Designing a nanobody against a bacterial GIY-YIG endonuclease

The target is a predicted bacterial endonuclease of the GIY-YIG superfamily, possibly one domain of it: MYCRCFYVYMLTNKTNSVIYTGVTNNLVRRVFEHKRKWTKGFTEKYNVDKLVYYEVFDHIEMAIRREKQIKGYTRNKKEDLINAVNPVKEELYHNGHITKLPSQNKDTNPSLRGPSRGLSL

The starting nanobody, numbered sequentially rather than by an antibody scheme: QVQLQESGGGLVQAGGSLRLSCAASGTLISTNSMGWYRQAPGKQREWVAGIDIGGDTNYADFVKGRFTISRDNAKNTVFLQMNSLKPEDTAVYYCNRLVVYGLGERAPWGKGTQVTVSS

Backbone model:
Amino acid sequence: MYCRCFYVYMLTNKTNSVIYTGVTNNLVRRVFEHKRKWTKGFTEKYNVDKLVYYEVFDHIEMAIRREKQIKGYTRNKKEDLINAVNPVKEELYHNGHITKLPSQNKDTNPSLRGPSRGLSL
Amino acid sequence: QVQLQESGGGLVQAGGSLRLSCAASGTLISTNSMGWYRQAPGKQREWVAGIDIGGDTNYADFVKGRFTISRDNAKNTVFLQMNSLKPEDTAVYYCNRLVVYGLGERAPWGKGTQVTVSS
Repeated sequence: MYCRCFYVYMLTNKTNSVIYTGVTNNLVRRVFEHKRKWTKGFTEKYNVDKLVYYEVFDHIEMAIRREKQIKGYTRNKKEDLINAVNPVKEELYHNGHITKLPSQNKDTNPSLRGPSRGLSL
Repeated sequence: QVQLQESGGGLVQAGGSLRLSCAASGTLISTNSMGWYRQAPGKQREWVAGIDIGGDTNYADFVKGRFTISRDNAKNTVFLQMNSLKPEDTAVYYCNRLVVYGLGERAPWGKGTQVTVSS
């Protein structure tokens, strides 16, 4: 059984100076394609392949409208979205897996609001 | 745990108005993108409206300017103002998060609030 999910996502380059917004029905595959530069274009040319933000939807119309809405945001508004869940803009894609962003359902416990506290430091 | 309680539904004549409320507990609506959904008998639940963390709104095409989503962060409550109601708006209305964390997961659905629009 698989999720019929739709993803609106943002990629940046290494220096976080460029933001790309996209929509897909398979986030893992789409980010992998960006990192392998299989899709020629803007993200390939400017090395925009770091996944820093995503939103998950269960209706395609909602995801498409959200992606259009985010594309129209100023840089500052896009940064506000990213900063709410990933303020250090760390890579969310690792070896075919996507790091779970902080659950907004667990914001009654401060230790559960931030990114995962990894031991890889 | 997250709990969502919808209210404000009822029976109204076509052209009428209703204001739905969604009281949340176990989460802050100010840190979530929230939305309204509806389900008519024999049909799948469908998205109606959304409001993101920054307060920006979005609507399904069938709304055509008749509904307005809003929130009151101090009351931890989301609203749906429904104007110019039509019989085809008859459904149980639910609120939930728009953004699902974890593949395929959603907050537990509330009981919903029945909206019935008579001609």

All structures and effects described here come from computation, and none has been measured in an experiment.

What happens when the starting nanobody takes N58→H/L98→F/V100→F/G102→E, one swap in CDR2 and three in CDR3?

Result: The variant is expected to reduce affinity. It adds two aromatic rings and a negative charge to CDR3, but neither it nor the starting nanobody settles reliably on the target, so contacts cannot explain the decline. The starting sequence remains the reference, the design each new variant is built from and compared with.

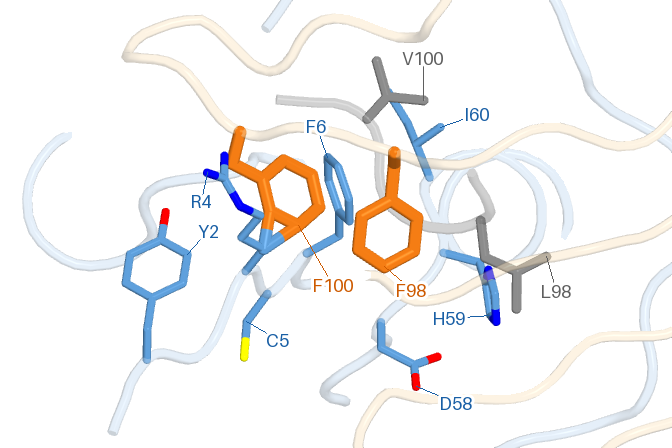
V100→F and L98→F near target Y2, C5, F6 and H59, with the old binder laid onto the new pose, old side chains in gray, new ones in orange and target residues in blue. Here and below, any dashes link polar atoms that lie close in one sampled model; the description keeps to bonds found in a majority of the models.

What about D56→L/Y59→F, which makes CDR2 more hydrophobic?

Result: Predicted affinity falls. The binder gives up a carboxylate and a hydroxyl, but its placement stays too uncertain to say what either group would meet. Neither swap is kept.

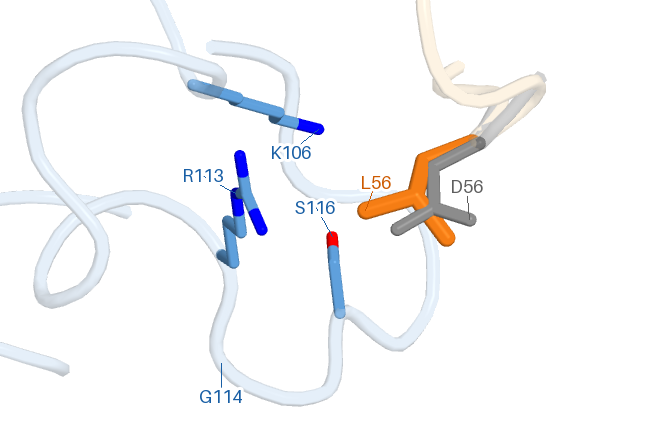
D56→L near target K106, R113, G114 and S116, with the old binder overlaid on the new pose.

Suppose all three loops change, with G26→R/I53→N/Y59→V/R106→Q. What follows?

Result: Together these swaps are expected to reduce affinity. A positive charge appears in CDR1 and another leaves CDR3, with no dependable binding geometry to interpret. The reference stands.

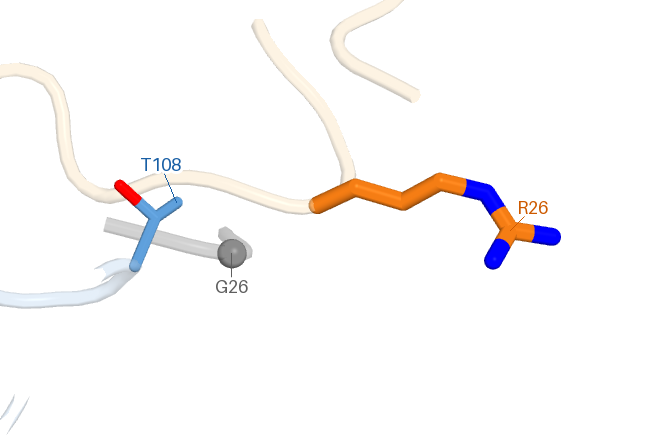
G26→R shown with target T108.

How does the binder fare with L28→N/D56→Q/L98→W/G104→M?

Result: The modelled affinity is lower. CDR3 gains bulk and loses a flexible glycine, yet the binder still has no well-defined position, so the cause is unclear. The variant is set aside.

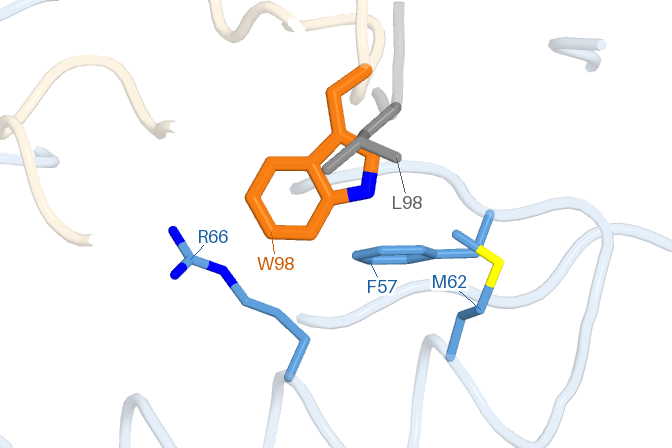
L98→W shown with target F57, M62 and R66.

And if that tryptophan has different companions, in D52→E/T57→N/L98→W/V100→Q?

Result: This set is also expected to reduce affinity, and it is dropped. Again no contacts can be trusted. All three variants with an aromatic residue at binder position 98 have lost ground, but each carries other swaps that could be responsible.

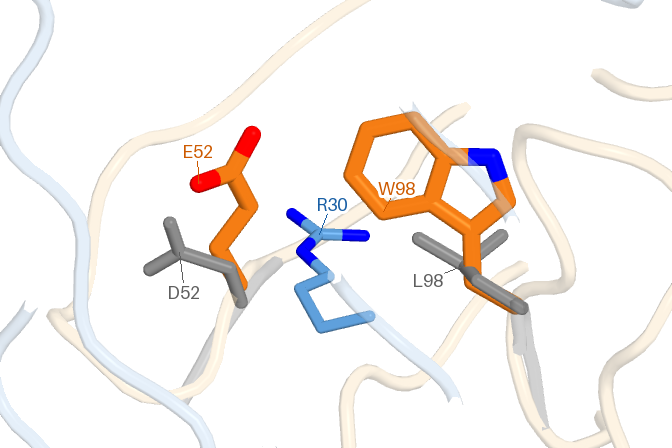
D52→E and L98→W with target R30, the old binder overlaid on the new pose.

What does S33→H/Y101→I/G104→I/A107→Q do, with one swap in CDR1 and the rest in CDR3?

Result: A reduction in affinity is expected. With two new isoleucines in CDR3, the binder's placement remains unresolved and offers no structural explanation. The starting sequence is still the reference.

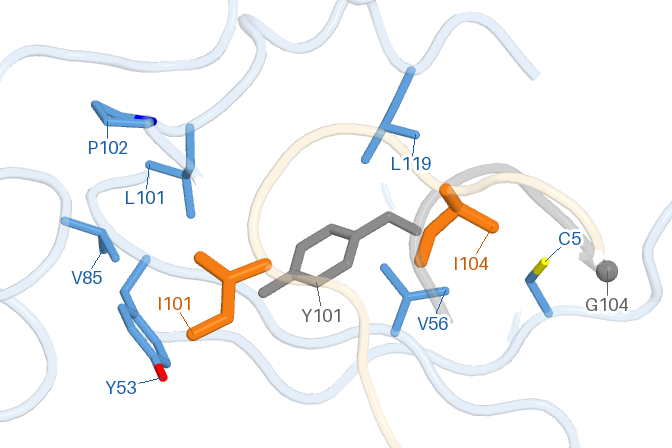
Y101→I and G104→I near target C5, Y53, V56 and L101, with the old binder overlaid on the new pose.

What comes of a single swap in CDR2, N58→W?

Result: It is expected to enhance affinity greatly. The nanobody now takes up a well-defined position, with W58 lying against target F57, M62, R65 and R66 and forming a hydrogen bond to the backbone of target M62. Tryptophan plausibly suits this largely helical patch because its broad ring can cover phenylalanine, methionine and the hydrocarbon stems of the arginines, while its ring NH can donate a hydrogen bond. As the only change, this swap earns the credit, and the variant becomes the reference.

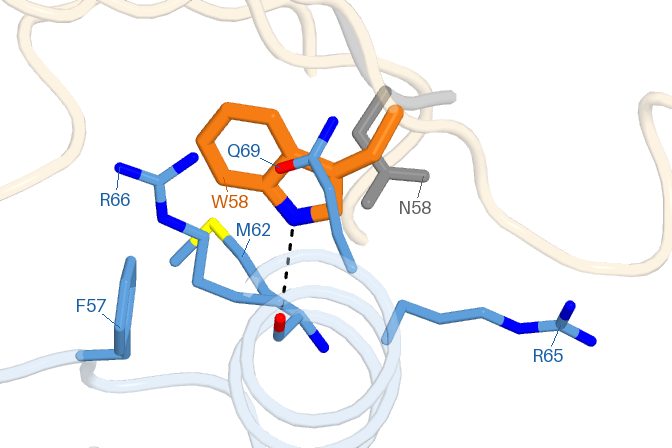
N58→W shown with target F57, M62, R65, R66 and Q69.

With W58 in place, what is the effect of two more aromatics, S33→Y/D56→W?

Result: Affinity is predicted to drop sharply. In the reference, binder S33 in CDR1 only grazes target N105, whereas D56 in CDR2 makes a hydrogen bond to target Y73 and a salt bridge to target K77. The variant loses its reliable placement altogether. Removing those polar links may be the cause, though crowding by Y33 could also contribute. Both swaps are discarded.

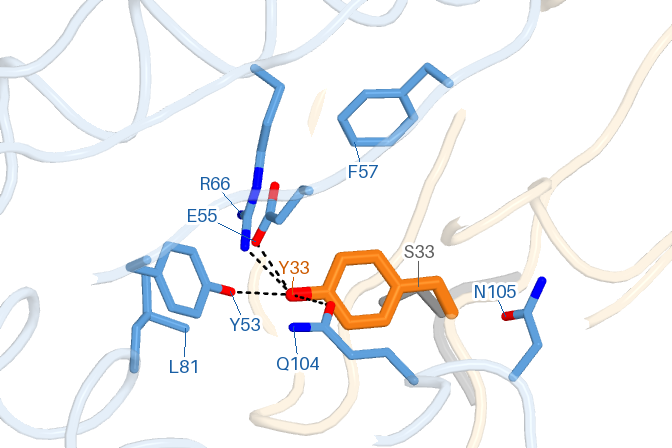
S33→Y shown with target Y53, E55, F57, R66, L81, Q104 and N105.

Where does L28→T, alone in CDR1, leave the design?

Result: Expected affinity is essentially unchanged. Binder L28 rests against target T108, and the smaller, more polar threonine finds no lasting partner. That contact therefore seems to contribute little, a reminder that touching the target does not make a residue important. The reference keeps L28.

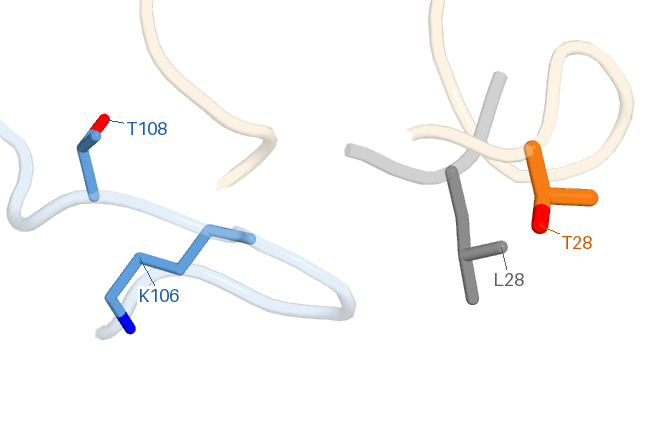
L28→T shown with target K106 and T108.

What if CDR1 and CDR2 each gain a larger residue, through N32→Y/G54→L?

Result: The pair is expected to enhance affinity by a wide margin. Binder G54 had no stable contact, while L54 sits against D80 and L81 on a target helix, plausibly adding hydrophobic packing between the two leucines. Binder position 32 moves from target N105 to Q104.

The whole nanobody also shifts. Its T31 backbone gains a hydrogen bond to target Q104, its I53 reaches target A84, and its Y101 meets target Y7. The benefit cannot be divided among the two swaps and this repositioning. Both swaps enter the reference alongside W58.

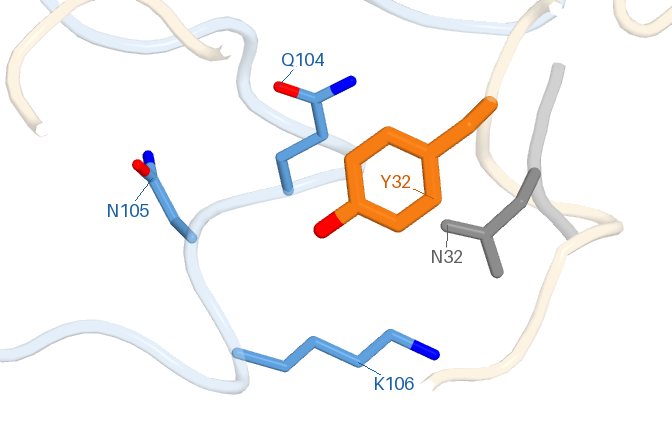
N32→Y shown with target Q104, N105 and K106.

How does the interface respond to smaller residues in CDR2 and CDR3, W58→V/L98→G?

Result: A large loss of affinity is expected. Valine gives up the tryptophan's packing and hydrogen bond and merely brushes target Q69. Binder L98 had leaned on target F57, while glycine makes only a glancing contact with target V56. The binder's framework Y37 also loses target M62. These changes suggest that target F57 and M62 form a hydrophobic center that needs covering, and the reference retains W58 and L98.

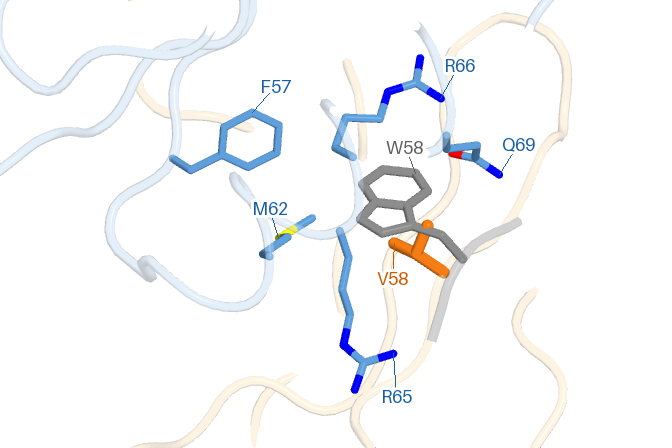
W58→V shown with target F57, M62, R65, R66 and Q69.

What about leucine at that CDR2 position, as part of T31→S/Y32→N/W58→L/G102→L?

Result: This variant is expected to reduce affinity substantially and is not kept. Binder L58 lies along target R65, R66 and Q69, but misses F57 and M62 and has no side-chain hydrogen bond donor. Binder S31 and N32 only skim target Q104.

The nanobody shifts and makes new contacts, including its L102 with target Y54 and its L54 with target K77. Meanwhile its Y37, L98 and Y101 lose their packing against target M62, F57 and Y7, respectively. The new contacts apparently cannot make up for those lost.

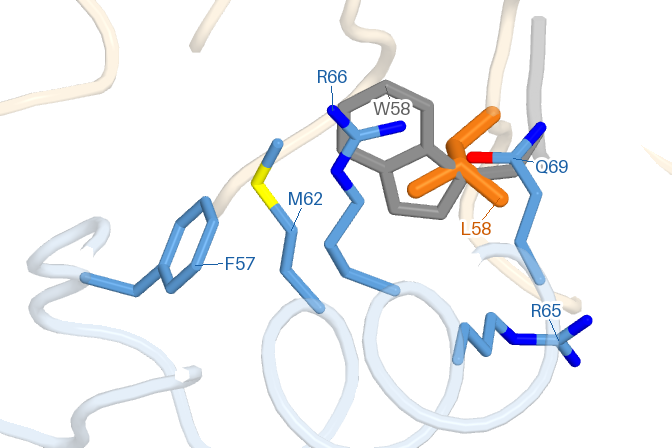
W58→L shown with target F57, M62, R65, R66 and Q69.

What happens when charges are rearranged and a valine is lengthened, in D56→S/V99→L/L103→E/E105→K?

Result: The combination is expected to enhance affinity. In CDR2, S56 keeps the hydrogen bond to target Y73 and replaces the salt bridge to target K77 with a hydrogen bond, so a charge seems unnecessary there. In CDR3, V99 had touched target V56 and D58. L99 adds target F57 and makes a backbone-to-backbone hydrogen bond with V56, which lies in a target strand.

Binder position 103 trades packing against target L112 for a salt bridge with target K100, while position 105 has no stable partner before or after. The hydrogen bond from binder T31 to target Q104 is lost. The closer fit to the strand and the new charge pair are likely contributors, though neither is tested alone. All four swaps pass into the reference.

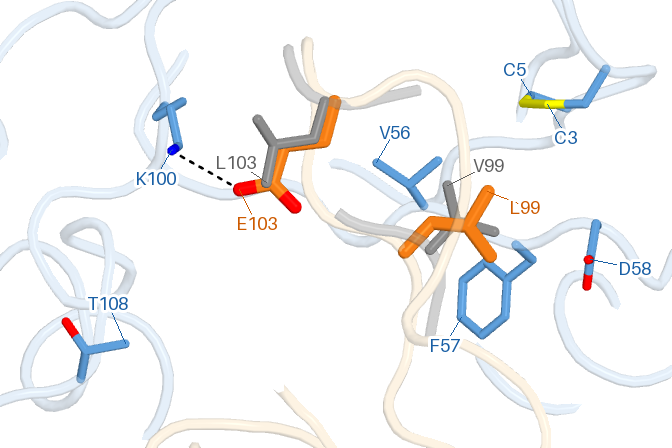
V99→L and L103→E shown with target V56, F57, D58 and K100.

What is the outcome of G35→W/L98→D/L99→P/Y101→S, which enlarges a CDR1 residue and reworks CDR3?

Result: Modelled affinity falls steeply. Binder W35 does reach target F57 and M62, but D98 abandons the contacts leucine made with that same pair, and a carboxylate is a poor match for such a nonpolar surface. P99 has no backbone NH and loses the hydrogen bond to target V56, along with packing on F57 and D58. Binder S101 keeps only target Y54, and framework W47 loses target H59 and E61. Disruption of CDR3 is a reasonable explanation, with no single swap isolated. The reference is unchanged.

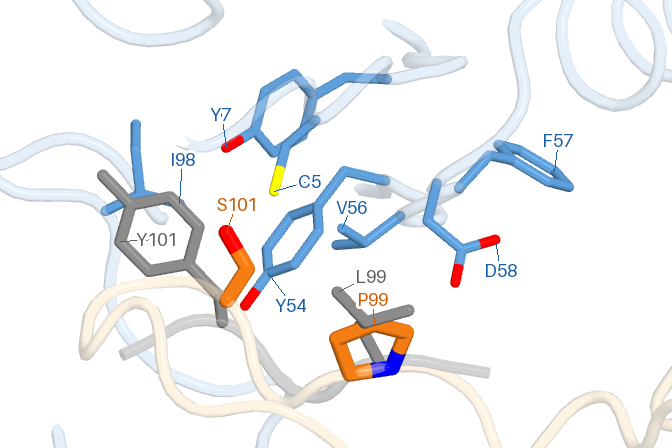
Y101→S and L99→P shown with target Y7, Y54, V56, F57, D58 and I98.

How do I53→V/Y101→Q, in CDR2 and CDR3, affect the design?

Result: Affinity is expected to stay about the same. Binder I53 had packed against target A84, which valine only brushes. Binder Q101 retains target Y54 and I98 while losing Y7 and V56, and binder L98 picks up target E55. An aromatic ring at position 101 thus appears dispensable, perhaps because glutamine is long enough to cover part of the same surface. With no clear gain, the reference keeps I53 and Y101.

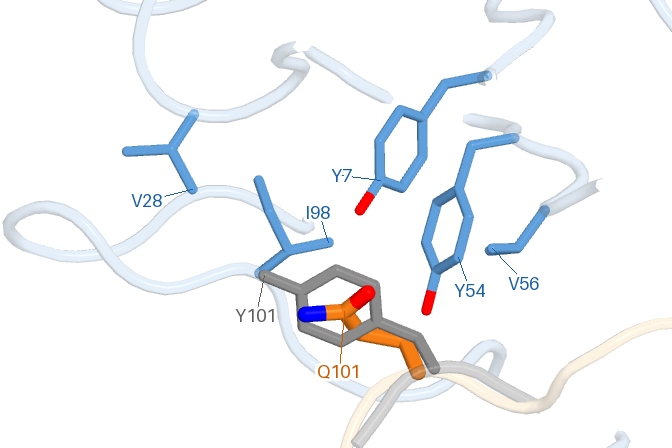
Y101→Q shown with target Y7, V28, Y54, V56 and I98.

What follows from L28→T/W58→N/L99→P/K105→E, which returns two positions to their starting residues?

Result: These swaps are expected to reduce affinity greatly, and none is adopted. Binder N58 touches target R65 and forms a hydrogen bond with Q69, but does not reach F57, M62 or R66. P99 preserves its packing this time, yet again loses the backbone bond to target V56. Binder D61 also comes close to target E61, a potentially repulsive pairing. Since binder positions 28 and 105 hardly engage the target, the swaps at 58 and 99 are the likelier causes.

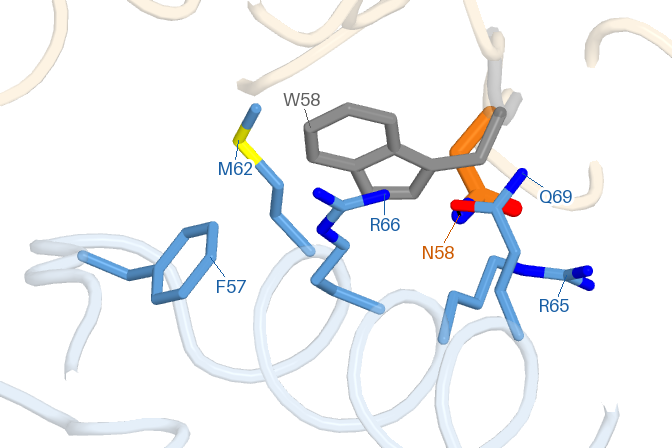
W58→N shown with target F57, M62, R65, R66 and Q69.

Suppose an aromatic ring appears at position 54 as others leave, in Y32→N/L54→F/W58→L/L99→A. What then?

Result: Much weaker binding is predicted. Binder F54 adds target K77 to its contacts with D80 and L81, but L58 again misses target F57 and M62. Binder A99 loses the backbone bond and scarcely reaches target V56, and N32 only grazes target Q104. The nanobody shifts, its Y37 and R45 lose contacts with target M62 and H59, and its D61 approaches the like-charged target E61. Any benefit from phenylalanine is hidden among these losses, so the reference stands.

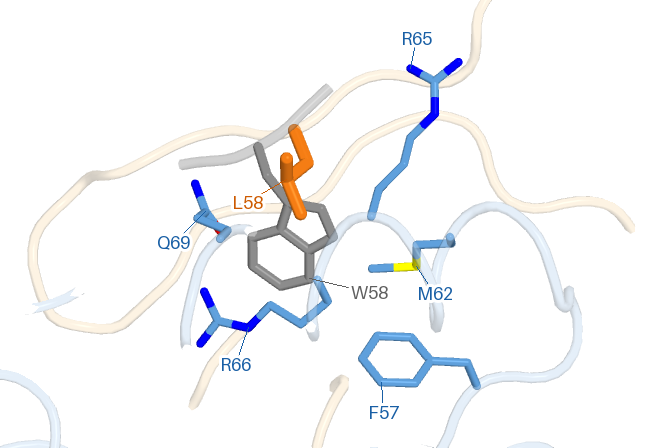
W58→L shown with target F57, M62, R65, R66 and Q69.

The best design overall carries N32→Y/G54→L/D56→S/N58→W/V99→L/L103→E/E105→K. It has a confidently modelled interface and is expected to bind far more strongly than the starting nanobody.

Its sequence is: QVQLQESGGGLVQAGGSLRLSCAASGTLISTYSMGWYRQAPGKQREWVAGIDILGSTWYADFVKGRFTISRDNAKNTVFLQMNSLKPEDTAVYYCNRLLVYGEGKRAPWGKGTQVTVSS

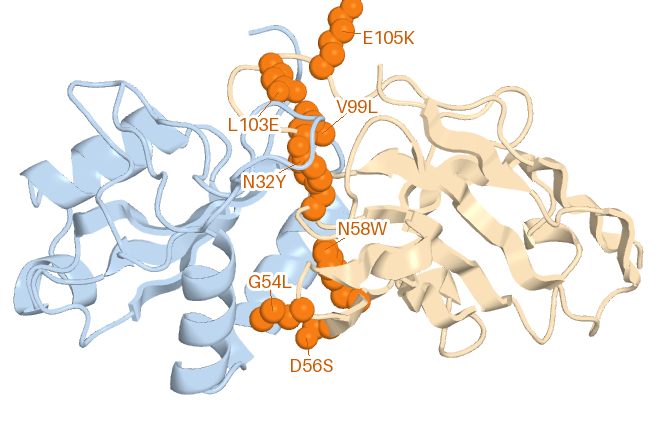
The whole final complex, with the target in pale blue, the binder in pale orange and side chains that differ from the start as orange spheres.

What, then, does this target want from a binder? Above all, the predictions favor tryptophan at binder position 58, covering target F57, M62, R65 and R66 and bonding to the M62 backbone. Binder L98 and framework Y37 and W47 share that patch, while binder D52 and D61 form salt bridges with target R66 and R65.

Around this center, the favored residues were introduced in groups, so their individual worth is less certain. They are leucine at binder position 99, with its backbone paired to target V56, leucine at 54 against target D80 and L81, and tyrosine at 32 against target Q104. A small hydrogen-bonding residue at 56 suits target Y73 and K77, and glutamate at 103 complements target K100. Binder positions 28, 53 and 101 appear more tolerant.

The predictions disfavor variants that shrink binder W58, put glycine or aspartate at 98, put proline or alanine at 99, or place bulky aromatics at 33 and 56 together. In these models, extra contacts elsewhere do not compensate for losing the tryptophan anchor or the backbone bond to the target strand.